# Redesigning a nanobody against an acyl-CoA thioesterase

The target is an acyl-CoA thioesterase from a Marinimicrobia bacterium.

Target sequence: MISIDHSVRVIYGHTDMMGRVYYGRYFEYFESARAQFLRELGLPYGEIEESGVYIPVIESHCEYRQGATYDDLLTIRTMIRHVPKSRMKIEYDVLLRGDDTLVATGHTVHTFMNRQGSAVRPPKVLLSLLNSQLNSCE

Starting nanobody, numbered sequentially along the chain: QLQLVESGGGLVQAGGSLRLSCTASGSTGNMGWFRQGPGKEREFVAVIVPDGTDSYYVDSVKGRFTISRDNAKNTLYLQMNSLKSEDTAVYYCAARSASGPRLWAYWGKGTRVTVSS

Co-folded model of the target and the binder:
Amino acid sequence: MISIDHSVRVIYGHTDMMGRVYYGRYFEYFESARAQFLRELGLPYGEIEESGVYIPVIESHCEYRQGATYDDLLTIRTMIRHVPKSRMKIEYDVLLRGDDTLVATGHTVHTFMNRQGSAVRPPKVLLSLLNSQLNSCE
Amino acid sequence: QLQLVESGGGLVQAGGSLRLSCTASGSTGNMGWFRQGPGKEREFVAVIVPDGTDSYYVDSVKGRFTISRDNAKNTLYLQMNSLKSEDTAVYYCAARSASGPRLWAYWGKGTRVTVSS
């Protein structure tokens, strides 16, 4: 397994009438953290897309354990456990900074496609980078 | 607590060469170089696997930069040839822990490279 932590501070615009983060906002937090993960891996989204490959989300899932409120500082822990074959699964934990209380858990599943919308294999460079990092965890 | 100390930065003319070193205080997993140019975000440069047999580079440095490591000395190197003004940055050494999940658990404080025209 490999992981990174990404911080997000909850603003008023993220909250609903109950004063808690609107449930749909967690997917935006996942996206922000996933982008940072790819940057640190060495292959940001822009470079993948310039090569003619897109990585759309085909499935997203979130389980809500506790509400977060305005001015909470959240840690979004992004995790990858396996080198992808045809699909890439990315997992997330959302934690309160300080005591690491679990706020939410989730995952996204991604496919790889070309500019014409056809399925393609994962980019070789992405597989190589992920494999090098996962093998150092042996 | 693992420490990383970079050295070898300096001022060099375009087309010139420079070798960076990074000494780790203990064993690591993957090691890598990142850089941050003026007004830019930190970007990946290169990574090398623990046994030194495989390495990966950002496209802009392929063929010009070579990453290597000497595990007997716990030292990482970056040989930079054919330097361009766009290579001007603070260069950071990074390491994965030998057993942990964190992608880059340890960072050096950086060494400055300035490429003059």
């Amino acid at each position: 397994m490999i992981s990174i932590d990404h911080s997000v501070r909850v603003i008023y615009g993220h909250t609903d009438m109950m004063g808690r983060v609107y449930y749909g906002r967690y997917f935006e937090y996942f996206e922000s953290a996933r982008a940072q993960f790819l940057r640190e891996l060495g292959l940001p989204y822009g470079e993948i897309e310039e090569s003619g490959v897109y990585i759309p989300v085909i499935e997203s899932h979130c389980e809500y354990r506790q509400g977060a409120t305005y001015d909470d500082l959240l840690t979004i822990r992004t995790m990858i456990r396996h080198v992808p074959k045809s699909r890439m699964k990315i997992e997330y934990d959302v934690l309160l900074r300080g005591d690491d209380t679990l706020v939410a858990t989730g995952h996204t599943v991604h496919t790889f496609m070309n500019r014409q919308g056809s399925a393609v294999r994962p980019p070789k460079v992405l597989l190589s980078l992920l494999n090098s990092q996962l093998n150092s965890c042996e | 607590q693992l420490q990383l100390v970079e050295s070898g930065g300096g001022l060099v003319q375009a087309g010139g060469s420079l070798r960076l070193s990074c000494t780790a205080s203990g064993s690591t997993g993957n090691m890598g170089w990142f850089r941050q140019g003026p007004g830019k975000e930190r970007e990946f440069v290169a990574v090398i696997v623990p046994d030194g047999t495989d390495s990966y580079y950002v496209d802009s440095v392929k063929g010009r930069f070579t990453i290597s490591r000497d595990n007997a000395k716990n030292t990482l190197y970056l040989q930079m040839n054919s330097l361009k003004s766009e290579d001007t940055a603070v260069y950071y050494c990074a390491a994965r822990s030998a057993s942990g999940p964190r992608l880059w658990a340890y960072w050096g404080k950086g060494t400055r490279v300035t490429v003059s025209s």

All structures and binding changes described here are computed predictions, not measurements.

## Design 1

For p.Pro101Arg + p.Leu103Tyr, the prediction is a large regression from the starting nanobody, our baseline until a design improves on it. Both original residues form backbone hydrogen bonds with target Ser3. Binder Pro101 also rests on target Met1, while binder Leu103 nestles among target Ile4, Glu40, Leu41 and Gln133. The variant has no reliable modelled placement, and neither substitution can be blamed individually.

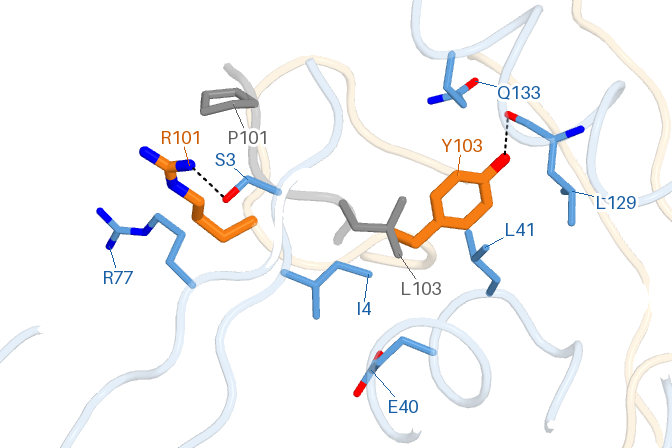
The substitutions p.Pro101Arg + p.Leu103Tyr, with old side chains gray, new ones orange, and target residues including Ser3, Ile4, Glu40 and Leu41 blue. Each close-up shows one of several predicted models, with close polar atoms joined by dashes; some don't hold up in repeat predictions, and the text doesn't count them.

## Design 2

Were the binder to take on p.Gly29Asp + p.Asn30Gly, the predicted result would be a severe loss of binding. Binder Gly29 only grazes target Ser136, but binder Asn30 hydrogen-bonds to target Ser132 and leans on Gln133. Removing that amide is a plausible cause, though untested alone, and the new complex is too uncertain to interpret.

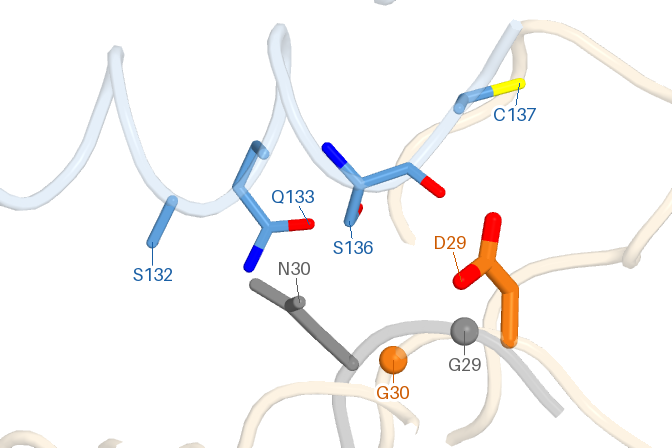
The substitutions p.Gly29Asp + p.Asn30Gly beside target Ser132, Gln133 and Ser136.

## Design 3

The expected effect of p.Pro101Leu + p.Trp104His on affinity is strongly detrimental. Binder Trp104 lies against target Glu40 and hydrogen-bonds to its backbone. The smaller histidine may fall short, but the proline changes too, and no dependable structure emerges.

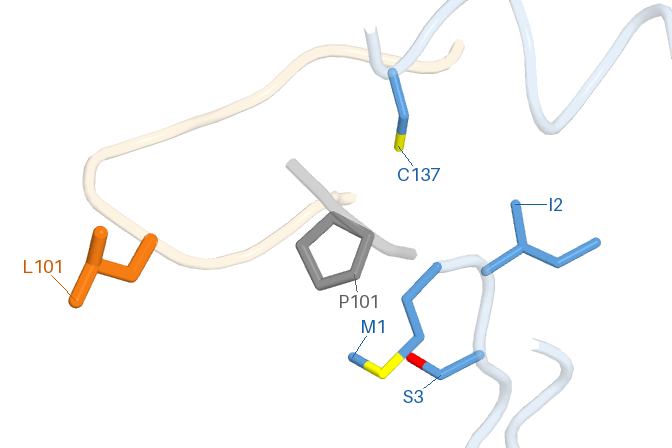
The p.Pro101Leu substitution, overlaid on the earlier pose, near target Met1, Ile2 and Ser3.

## Design 4

Once p.Leu103Phe is introduced, the modelled interaction weakens sharply, leaving no trustworthy docking. Binder Leu103 sits where the target's first strand meets the helices bearing Leu41 and Gln133. Phenylalanine is also hydrophobic, so shape probably matters: a rigid ring may not fit, consistent with the tyrosine in design 1.

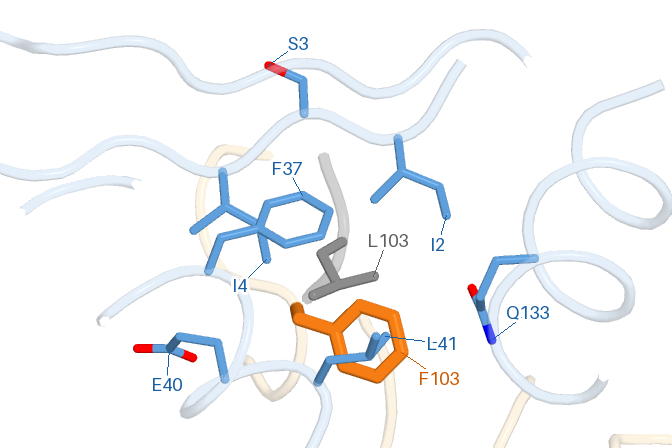
The p.Leu103Phe substitution among target Ile4, Phe37, Glu40, Leu41 and Gln133.

## Design 5

For p.Tyr56Arg, the prediction is a regression from the baseline. The binder's tyrosine lies against target Ser128 and Leu129. Arginine instead forms a salt bridge with target Glu47, hydrogen-bonds to the Gly42 backbone and touches Val125 and Leu129. These polar contacts apparently do not compensate for losing a ring against the helix.

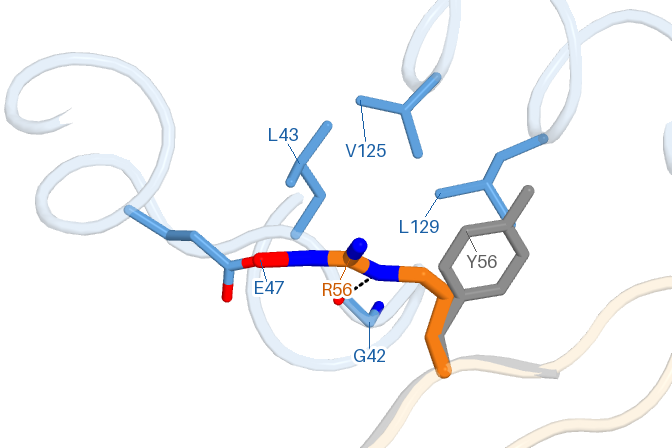
The p.Tyr56Arg substitution, with the old binder overlaid on the new pose, near target Gly42, Glu47 and Leu129.

## Design 6

Were the binder to adopt p.Arg96Gln, predicted binding would fall steeply. Binder Arg96 bridges the two ends of the target chain, hydrogen-bonding to the backbones of Met1 and Gln133 and touching Ile2 and Cys137. Glutamine, shorter and neutral, probably cannot span that gap, and the variant finds no convincing position.

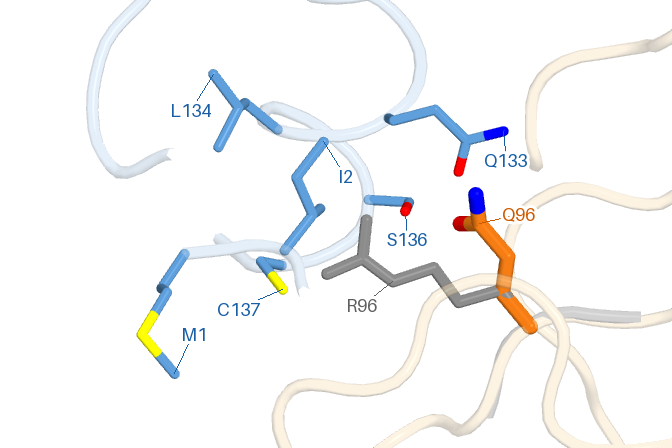
The p.Arg96Gln substitution, overlaid on the earlier pose, near target Met1, Ile2 and Gln133.

## Design 7

The expected effect of p.Arg102Tyr on affinity is negligible. The binder exchanges a salt bridge with target Asp5 for a hydrogen bond to target Arg77, suggesting that the salt bridge is replaceable. The baseline keeps its arginine.

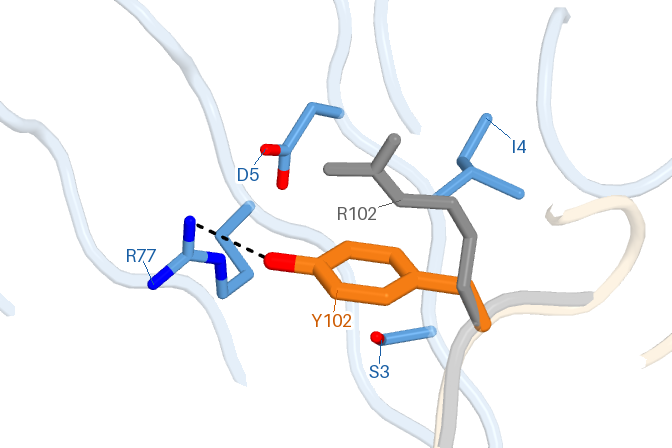
The p.Arg102Tyr substitution beside target Asp5 and Arg77.

## Design 8

Once p.Arg96His + p.Gly100Glu is introduced, the computed interaction weakens greatly and its geometry becomes uncertain. Histidine lacks arginine's reach, while glutamate adds bulk and charge where binder Gly100 merely brushes target Cys137. Either could be responsible.

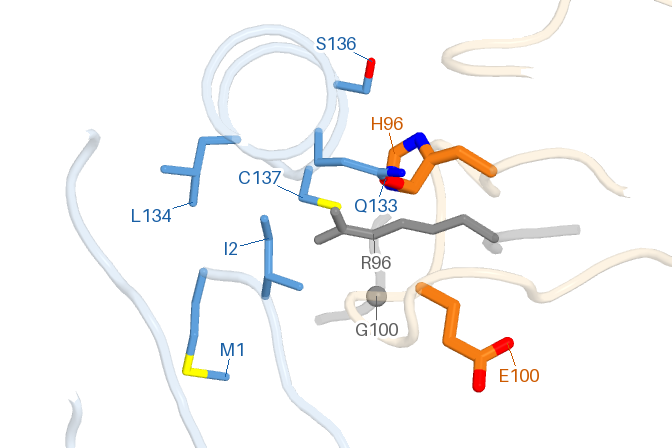
The substitutions p.Arg96His + p.Gly100Glu near target Met1, Gln133 and Cys137.

## Design 9

For p.Ala105Ser, the prediction is essentially no change from the baseline. Neither side chain makes lasting contact with the target, so the added hydroxyl appears to gain nothing. Alanine stays.

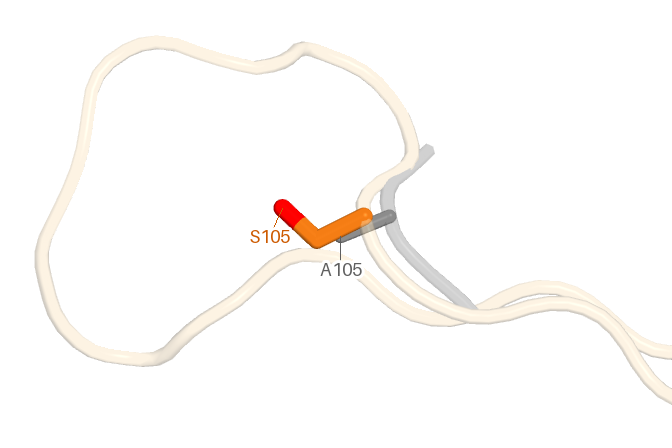
The p.Ala105Ser substitution, with no target residue close enough to draw.

## Design 10

Were the binder to carry p.Arg96Phe, a major loss of binding would be expected. No credible complex emerges, and phenylalanine's side chain cannot donate hydrogen bonds to target Met1 or Gln133. Together with glutamine and histidine, this suggests that the position needs both length and hydrogen-bond donors.

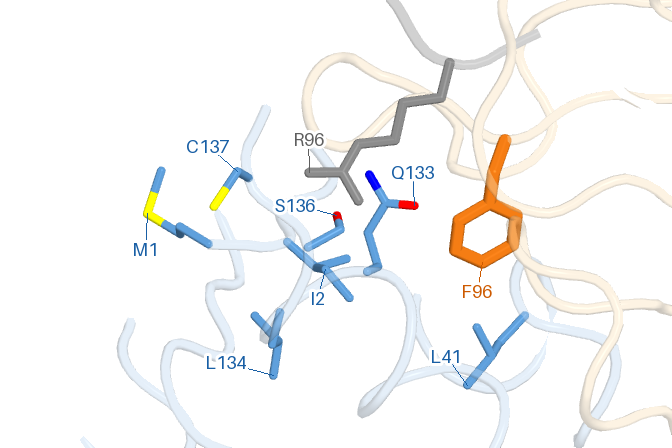
The p.Arg96Phe substitution near target Met1, Ile2 and Gln133.

## Design 11

The predicted effect of p.Pro101Leu alone is strongly detrimental. The binder's contacts with target Met1 and Ser3 give way to an unresolved placement, perhaps because leucine's branched hydrocarbon suits this stretch of loop poorly. This substitution could account for design 3 by itself.

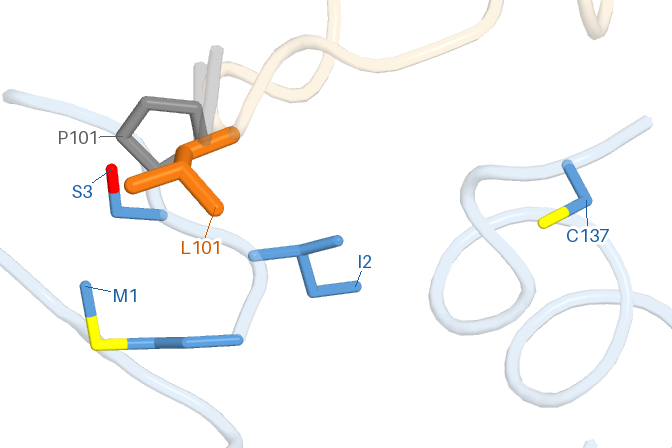
The p.Pro101Leu substitution beside target Met1, Ile2 and Ser3.

## Design 12

Once p.Arg102Tyr + p.Trp104Asn is introduced, the modelled interaction weakens drastically, with no reliable arrangement. Since p.Arg102Tyr alone is neutral, the likely cause is losing the binder's tryptophan against target Glu40.

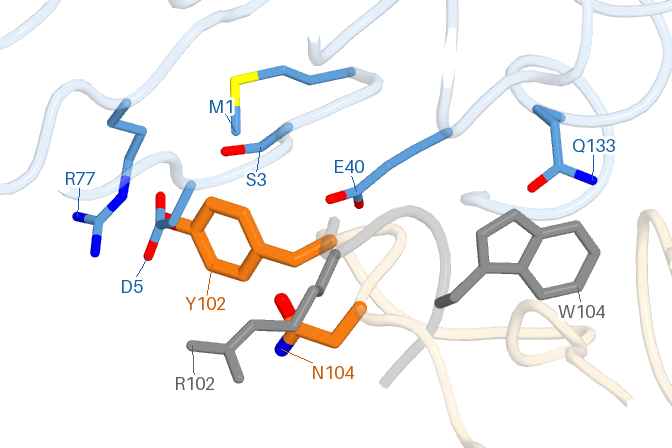
The substitutions p.Arg102Tyr + p.Trp104Asn near target Asp5, Glu40 and Arg77.

## Design 13

For p.Gly100Ala, the prediction is a large regression, and the binder cannot be placed with confidence. The glycine's faint contact with target Cys137 does not explain this. The loop may need backbone angles that only glycine adopts easily, which would also fit design 8.

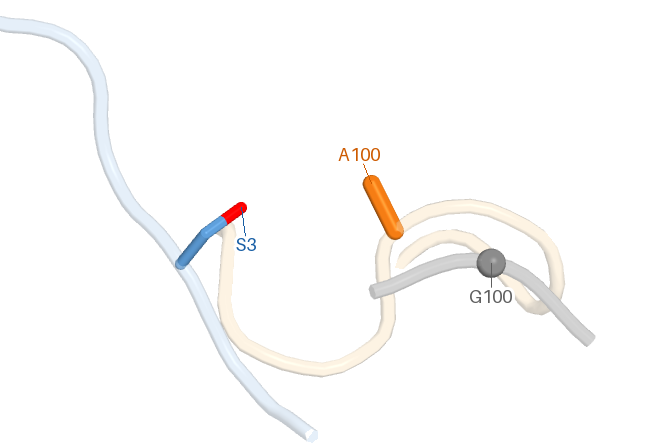
The p.Gly100Ala substitution, overlaid on the earlier pose, near target Ser3.

## Design 14

Were the binder to take on p.Tyr56Phe + p.Pro101Asn, the result would be an improvement in predicted binding. Binder Phe56 still lies against target Ser128 and Leu129, and binder Asn101 preserves the contact with target Met1 and the backbone pairing with Ser3. These unchanged contacts do not explain the gain, and neither substitution can claim it alone. Both enter the baseline.

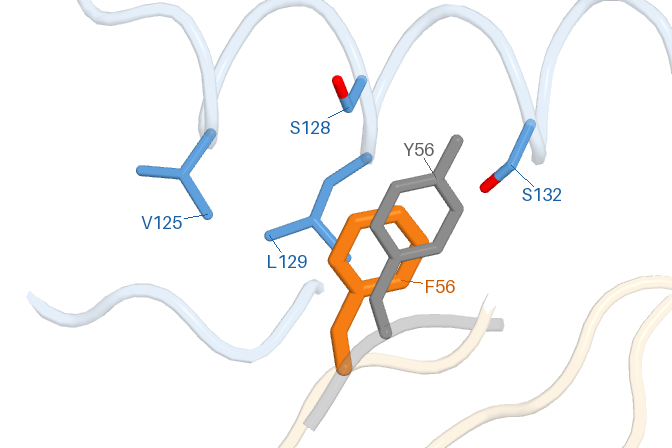
The p.Tyr56Phe substitution beside target Val125, Ser128 and Leu129.

## Design 15

The expected effect of p.Asp54Phe on affinity is strongly beneficial. The binder's aspartate has no stable target contact, whereas phenylalanine covers target Ser128, Leu129 and Ser132 along one helix face. Burying this uncharged surface under a ring plausibly supplies the gain.

Nearby, binder Phe56 releases target Ser128. Binder Asn30 now hydrogen-bonds to target Gln133 and the Ser132 backbone, giving up its bond to the Ser132 side chain and its packing against Gln133. This design becomes the baseline.

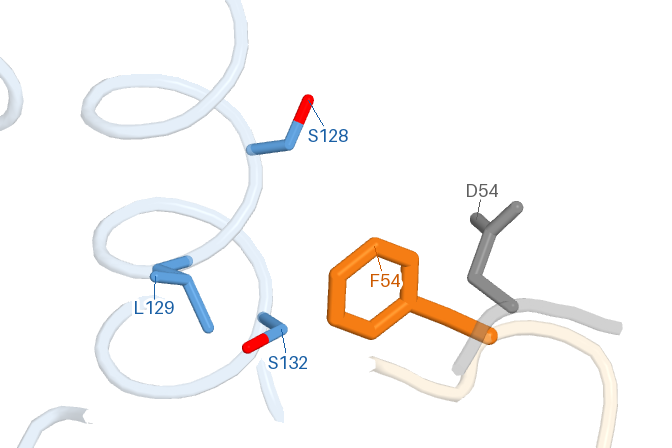
The p.Asp54Phe substitution beside target Ser128, Leu129 and Ser132.

## Design 16

Once p.Ser99Arg is introduced, the predicted interaction persists at about the same strength. The binder's serine only skims target Glu138, and arginine forms no lasting contact despite that opposite charge. Binder Trp104 also loses its packing against target Glu40. The substitution is not kept.

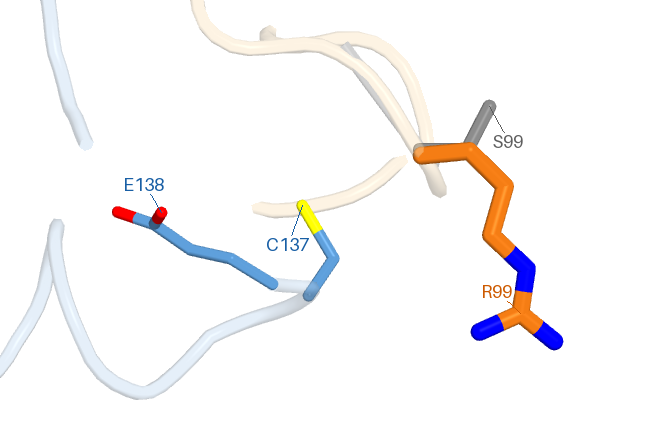
The p.Ser99Arg substitution near target Cys137 and Glu138.

## Design 17

For p.Trp104Arg, the prediction is a large regression from the baseline. Arginine loses tryptophan's hold on target Glu40 and finds no steady partner. The binder shifts, its Phe34 leaving target Glu40 and its Asn30 moving toward target Leu129. This site seems to favor the indole's shape and backbone hydrogen bond over a complementary charge.

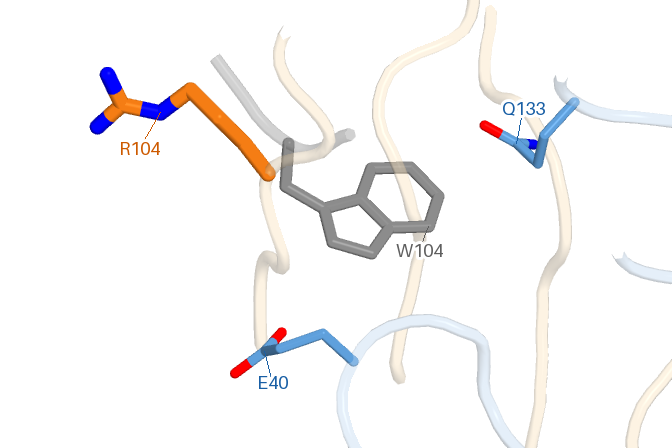
The p.Trp104Arg substitution near target Glu40 and Gln133.

## The resulting nanobody

The best design is design 15, which carries p.Asp54Phe + p.Tyr56Phe + p.Pro101Asn. Its interface is confidently modelled, and its predicted binding is far better than at the start.

Final sequence: QLQLVESGGGLVQAGGSLRLSCTASGSTGNMGWFRQGPGKEREFVAVIVPDGTFSFYVDSVKGRFTISRDNAKNTLYLQMNSLKSEDTAVYYCAARSASGNRLWAYWGKGTRVTVSS

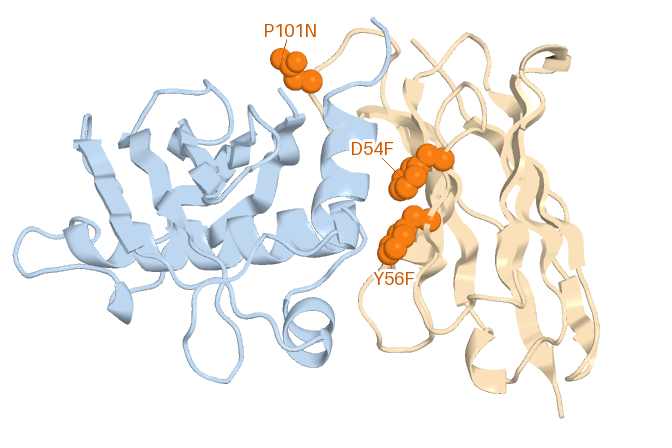
The final complex, with the target pale blue, the binder pale orange and the substituted side chains as orange spheres.

## What this target wants

The predictions favor aromatic side chains at binder positions 54 and 56, covering the target helix around Leu129. Binder Asn30 adds hydrogen bonds farther along that helix, although its contribution is never isolated.

In the binder's long third loop, they favor Arg96 to bridge the target chain's ends, glycine at 100, Leu103 beside target Ile4 and Trp104 against target Glu40. Binder positions 101 and 103 pair through their backbones with target Ser3, and 101 accepts proline or, alongside Phe56, asparagine. Binder positions 99, 102 and 105 tolerate the substitutions tried.

The predictions argue against a ring at binder position 103, leucine at 101, even a methyl group at 100, and shorter side chains at 96. They also disfavor trading the rings at 56 or 104 for arginine, even with a target glutamate nearby.